# Mutating a nanobody against a bacterial acyl carrier protein

The target is a bacterial acyl carrier protein, from a family of small proteins that carry growing acyl chains between enzymes. The site spans several helices and their connecting loops, with hydrophobic side chains flanked by charged ones. The binder is a 119-residue nanobody, numbered sequentially rather than by an antibody scheme.

Target sequence: MDRPTILSNIKQILERQGKAVEQLQEDSQLRDISFRSLDFSELCLRVEEEIGRELNFDAVVLRGIHTVKDVCNFIEKSISLTNRESTTQ

Starting nanobody: QVQLVESGGGLVQAGGSLRLSCAASGYLSNILLMGWYRQAPGKERELVAGIGVEVDRIYYADSVKGRFTISRDNAKNTVYLQMNSLKPEDTAVYYCAALRLNEGITFYWGQGTQVTVSS

Co-folded model of the target and the binder:
Amino acid sequence: MDRPTILSNIKQILERQGKAVEQLQEDSQLRDISFRSLDFSELCLRVEEEIGRELNFDAVVLRGIHTVKDVCNFIEKSISLTNRESTTQ
Amino acid sequence: QVQLVESGGGLVQAGGSLRLSCAASGYLSNILLMGWYRQAPGKERELVAGIGVEVDRIYYADSVKGRFTISRDNAKNTVYLQMNSLKPEDTAVYYCAALRLNEGITFYWGQGTQVTVSS
Repeated sequence: MDRPTILSNIKQILERQGKAVEQLQEDSQLRDISFRSLDFSELCLRVEEEIGRELNFDAVVLRGIHTVKDVCNFIEKSISLTNRESTTQ
Repeated sequence: QVQLVESGGGLVQAGGSLRLSCAASGYLSNILLMGWYRQAPGKERELVAGIGVEVDRIYYADSVKGRFTISRDNAKNTVYLQMNSLKPEDTAVYYCAALRLNEGITFYWGQGTQVTVSS
């Protein structure tokens, strides 16, 4: 799943809830767009279904998440790490 | 503010079982995940098992799949980790965790419970 697709999913999840997404940017703060735990869980489930694997909930990476960009980076890093680990397994 | 209290750790022989419990209290709205992380000496804290609070999803580290089972009692705000077929490499301090996304992801940690698996 590439970054444009991740961003599209974030927008769709927010739109489904009637939240404003026209001003969504990568530097948008998650608090300011009301992207909360349920939204993040939904995004993670969609990603995991597409890649057929669980994401890596690395505590250090998760602590750095504050913006839409941070969410995208977490997803991309988790996909990359999962693919490498699956290949070597 | 979330408070987490673990119990159920101890010393066990390889091949044995333990059940960990984590009771949560405080402000429990908007919790992303509750679960267990562990830390062996000189290593980073790693996810062991997690369970989604508002979404039915369970996460396991590959090293524990098929041996450990996470479950949750919603009425008691308690998460359990049944650990079977324990190995010496499972030796670590096990921390209950709760994760919330508000301004960013906040981790709430318990004090940890020692699990020691002898050969």

All structures here are computational predictions, and all outcomes are computed from their interfaces rather than measured. Each design is compared with the parent sequence, the best design up to that point.

## 1. I58V + L99F

Ile58 in CDR2 grazes target Glu54, and Leu99 in CDR3 grazes target Leu62. The design ranks far worse. The model finds no reliable binding pose, and such marginal contacts do not explain why.

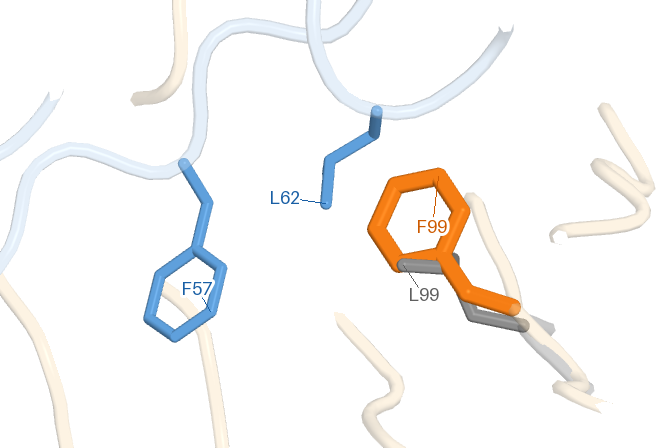
L99F near target Phe57 and Leu62, with the old side chain gray, the new one orange and target residues blue. The close-ups each come from a single predicted structure, whose polar contacts are dashed; the text goes by what most predictions agree on, which may be fewer bonds.

## 2. G104Y + I105Y

In CDR3, Gly104 brushes target Ile65 and His66. Ile105 packs against target Phe40, Leu62 and Ile65, with a backbone hydrogen bond to the last. By the model, this design is far less likely to bind, and its placement is uncertain. Two large rings may crowd a closely fitted loop.

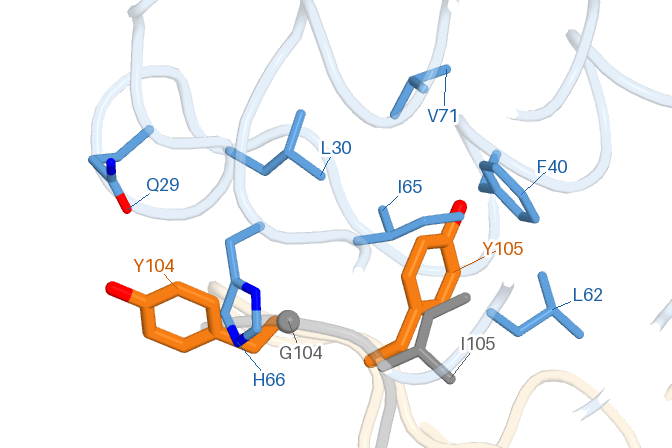
G104Y + I105Y, overlaid on the parent pose, near target Phe40, Leu62, Ile65 and His66.

## 3. E54F + L101N

The binder's Glu54, in CDR2, rests on target Leu38. Leu101 in CDR3 packs against target Leu30, Phe35, Arg36, Ser37 and Phe40, its backbone hydrogen-bonding to Ser37. The pair ranks far worse and yields no dependable pose. Polar asparagine probably suits this largely hydrophobic patch poorly, although E54F may also contribute.

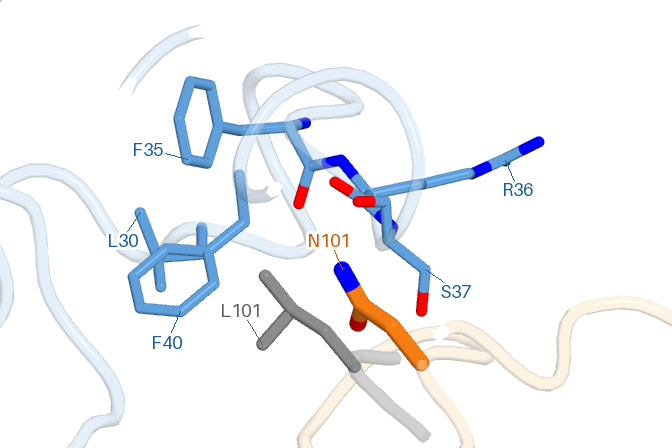
L101N, overlaid on the parent pose, near target Leu30, Phe35 and Phe40.

## 4. E54N + L99Q

These mutations put amides in place of binder Glu54, on target Leu38, and Leu99, at the edge of target Leu62. The ranking is far worse, with no settled pose. Glutamine may be too polar for its surroundings, but its effect is not isolated.

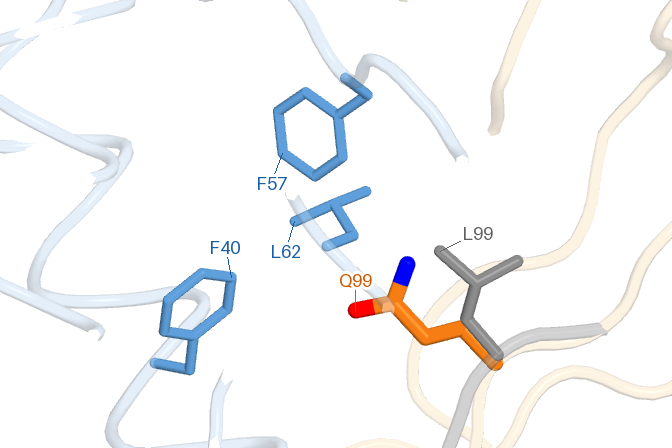
L99Q, overlaid on the parent pose, near target Phe40, Phe57 and Leu62.

## 5. S29D

Ser29 in CDR1 makes no consistent contact with the target. The design ranks better and becomes the parent sequence. Asp29 has no consistent partner either, so contacts do not explain the gain; an indirect effect on the loop is possible.

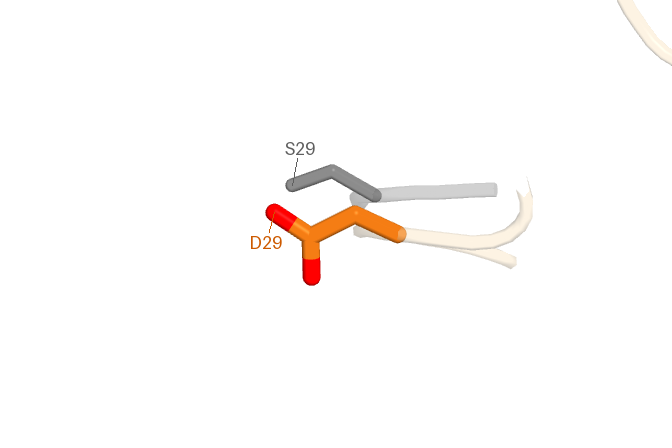
S29D, with no target residue close enough to be drawn.

## 6. L99F

Leu99, in slight contact with target Leu62, now becomes phenylalanine on its own. Predicted binding is far less likely, and the model cannot place the nanobody reliably. The ring may lack room in this particular sequence context.

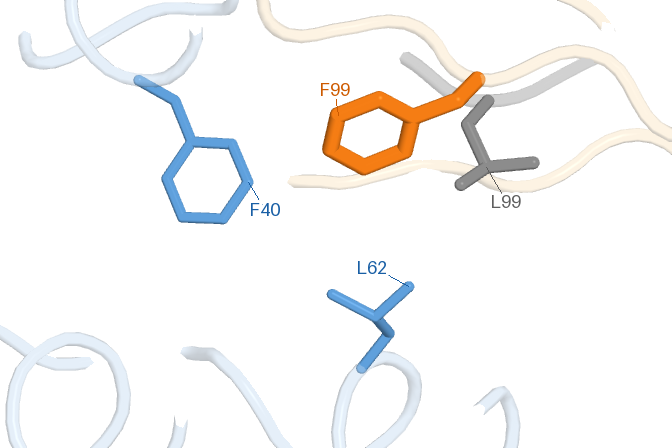
L99F, overlaid on the parent pose, near target Phe40 and Leu62.

## 7. R57K

Arg57 in CDR2 packs against target Glu48 and forms a salt bridge with it. Lysine ranks far worse, leaving the pose unresolved. Since the charge is retained, this parent may depend on arginine's reach or hydrogen-bonding geometry.

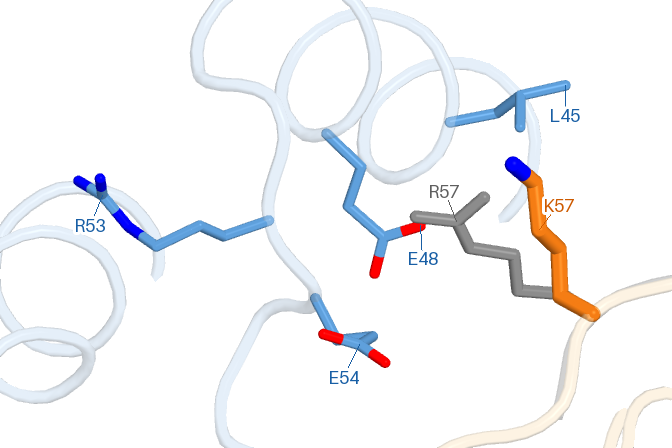
R57K, overlaid on the parent pose, near target Leu45, Glu48 and Glu54.

## 8. R100S

Arg100 in CDR3 only skims target Ser37. With serine, the design is far less likely to bind, by the model. No trustworthy pose emerges, which so light a contact cannot account for; arginine may help to shape the loop.

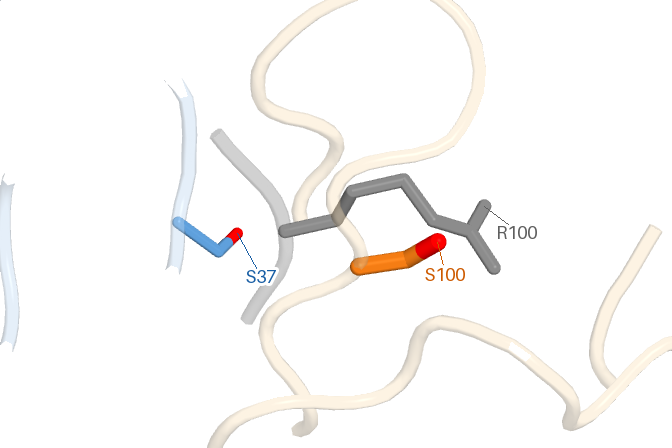
R100S, overlaid on the parent pose, near target Ser37.

## 9. G52L + F107D

Gly52 in CDR2 has no regular target contact, while Phe107 in CDR3 lies against target Ala59, Leu62 and Arg63. This design ranks far better, and both mutations are carried forward.

Leu52 packs against target Ser41 and Phe57, and Asp107 forms a salt bridge with target Arg63. Binder Glu54 gains a hydrogen bond to target Ser37, and Leu99 settles onto target Leu62. Meanwhile, Asn30 and Leu101 lose backbone hydrogen bonds to target Ser37, and Leu32 leaves target Ser41. Filling a gap and pairing a charge are both plausible benefits, but their shares cannot be separated.

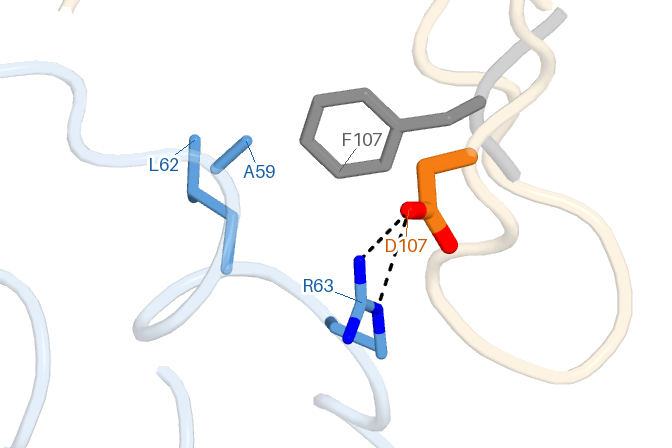
F107D near target Ala59, Leu62 and Arg63.

## 10. R57F + L101Y

Arg57 now packs against target Leu45 and forms salt bridges with target Glu48 and Glu54, while Leu101 rests on target Arg36. The aromatic pair ranks far worse, without a credible pose. Phenylalanine cannot pair with the glutamates, a likely cost, and tyrosine may add crowding.

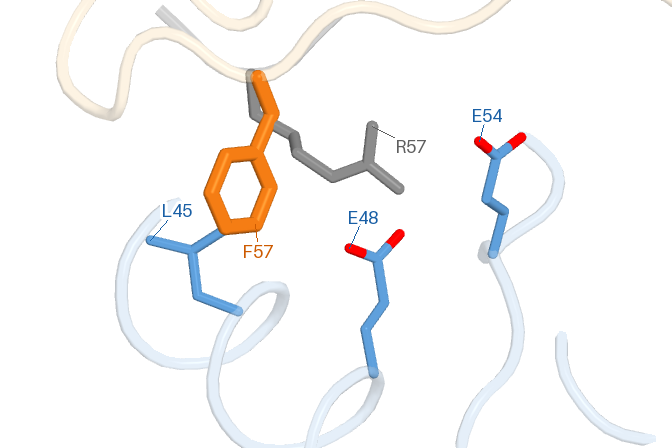
R57F, overlaid on the parent pose, near target Leu45, Glu48 and Glu54.

## 11. E103A + D107Q

Both CDR3 residues form salt bridges, Glu103 with target Arg31 and Asp107 with target Arg63. The ranking is essentially unchanged, and the parent sequence is kept. Ala103 just reaches target Arg31 and His66, while Gln107 hydrogen-bonds to the backbone of target Ala59. Ile105 loses its packing with target Leu62 and a backbone hydrogen bond to target Gly64. The salt bridges appear dispensable here, perhaps because the new hydrogen bond compensates.

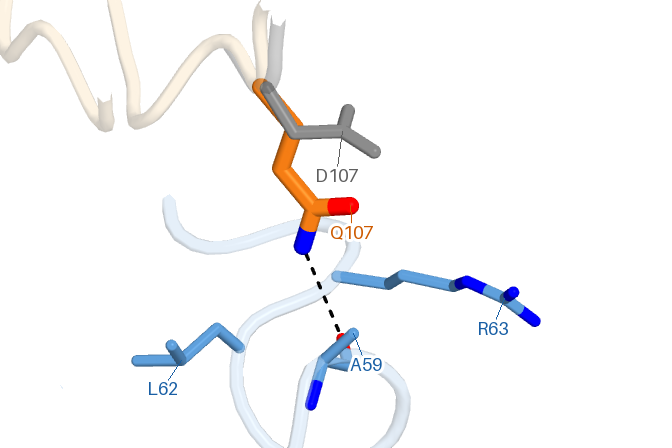
D107Q near target Ala59, Leu62 and Arg63.

## 12. I31D + Y59R

Ile31 in CDR1 grazes target Ser37. Tyr59 in CDR2 hydrogen-bonds to target Glu48 and packs against target Glu48, Glu54 and Phe57. By the model, the design is less likely to bind.

Arg59 forms salt bridges with both glutamates, and Asp31 remains peripheral. Asn30 trades its side-chain hydrogen bonding to target Ser37 for a backbone bond, Leu101 gains contact with that serine, and Leu52 leaves target Ser41. The new charge pairs may not repay these rearrangements, though either mutation could be responsible.

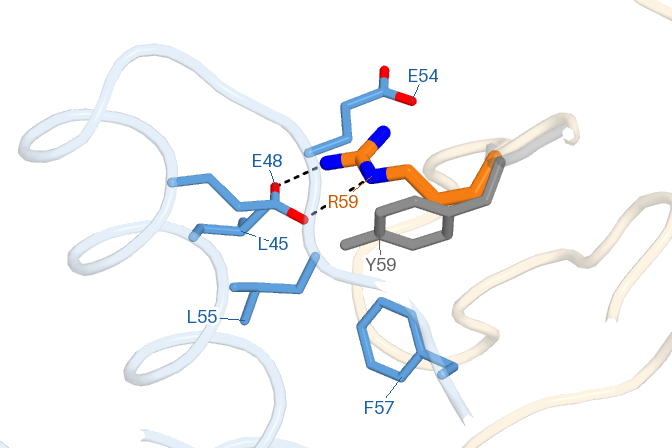
Y59R near target Glu48, Glu54 and Phe57.

## 13. R57K + L99F

Arg57 lies against target Leu45 and bridges target Glu48 and Glu54; Leu99 packs against target Leu62. Together the mutations rank better, giving a new parent sequence.

Lys57 keeps both salt bridges and the leucine contact, while Phe99 covers target Ala59 as well as Leu62. Leu101 gains packing with target Ser37, although hydrogen bonds from Asn30 to that serine and from Ile105 to target Gly64 disappear. Each mutation ranked far worse alone in an earlier parent. G52L + F107D may have made room for them, with the loss of Phe107 freeing the surface that Phe99 now covers, or the two may depend on each other.

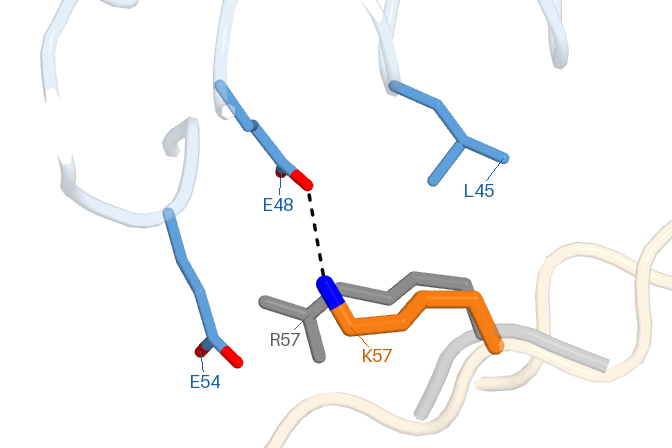
R57K near target Leu45, Glu48 and Glu54.

## 14. L33W + V55L

Leu33 in CDR1 packs against target Phe57, and Val55 in CDR2 against target Ser41 and Leu45. Enlarging both gives a worse ranking. Trp33 also reaches target Leu62, Leu55 keeps valine's partners, and Asn30 regains hydrogen bonds to target Ser37. However, Leu52 leaves target Ser41, and Leu101 leaves target Ser37 and Phe40, suggesting that the added bulk displaces neighboring contacts.

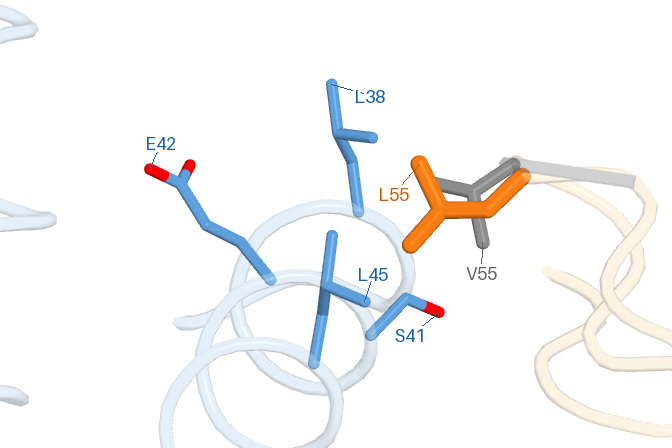
V55L near target Leu38, Ser41 and Leu45.

## 15. L32H + V55D

Leu32 in CDR1 sits against target Ser37 and Phe40, and Val55 against target Ser41 and Leu45. The design is predicted to be far less likely to bind, with no convincing pose. Polar groups probably fit badly against these partly hydrophobic surfaces, and Asp55 also brings negative charge toward an acidic region.

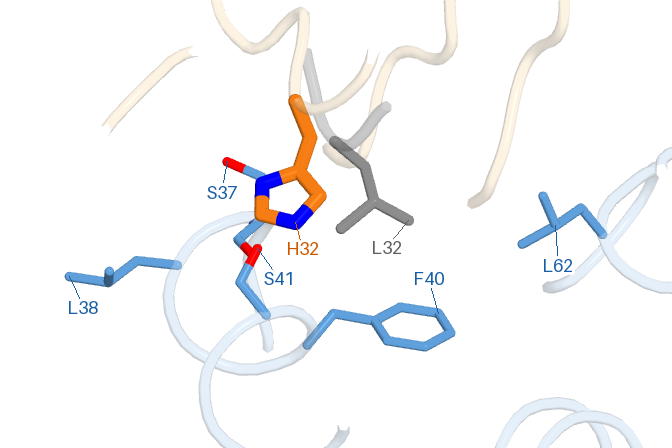
L32H, overlaid on the parent pose, near target Ser37, Phe40 and Ser41.

## 16. V55G

This mutation removes the valine side chain that rests on target Ser41 and Leu45. The design ranks worse. Gly55 scarcely reaches either residue, Leu32 loses its packing with target Ser37, and binder Glu54 loses its hydrogen bond there. Valine probably both fills space and steadies CDR2.

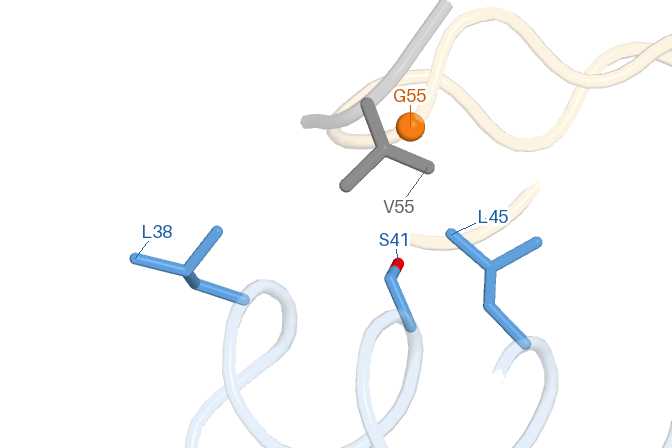
V55G near target Leu38, Ser41 and Leu45.

## What the target wants from a binder

The best design overall is design 13, which carries S29D + G52L + R57K + L99F + F107D. It ranks far better than the starting nanobody, and its interface is predicted with confidence.

Final sequence: QVQLVESGGGLVQAGGSLRLSCAASGYLDNILLMGWYRQAPGKERELVAGILVEVDKIYYADSVKGRFTISRDNAKNTVYLQMNSLKPEDTAVYYCAAFRLNEGITDYWGQGTQVTVSS

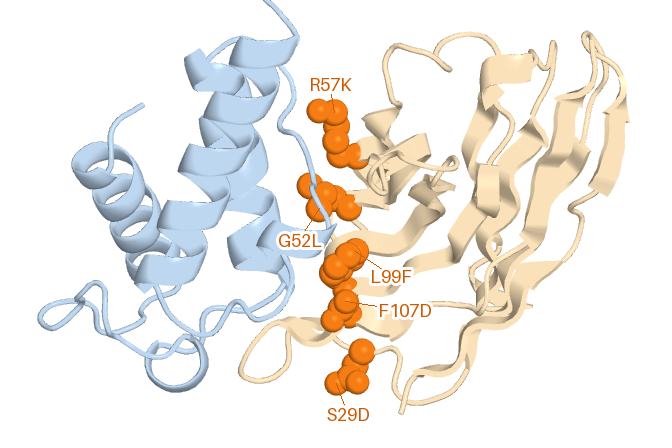
The final complex, with the target pale blue, the binder pale orange and the mutated side chains as orange spheres.

The predictions favor hydrophobic coverage of target Phe40, Leu45, Phe57, Leu62 and Ile65. The binder supplies it through leucines at 32, 33, 52 and 101, Val55, Ile105 and, in the final context, Phe99. Backbone hydrogen bonds run from framework Tyr37 to target Phe57 and from Ile105 to target Ile65, and binder Glu54 hydrogen-bonds to target Ser37.

Target Glu48 and Glu54 appear to favor a positive side chain at binder position 57, with Tyr59 alongside. Aspartate at 107 complements target Arg63, although glutamine is tolerated together with E103A. Asp29 and Arg100 are also favored, for reasons their contacts do not reveal.

The predictions disfavor removing the side chain at 55. They also disfavor designs with polar replacements at 32, 55, 99 or 101, or extra bulk at 33, 55, 101, 104 or 105, although those mutations were tested only in pairs. Even a conservative mutation needs to be judged in the sequence that will carry it.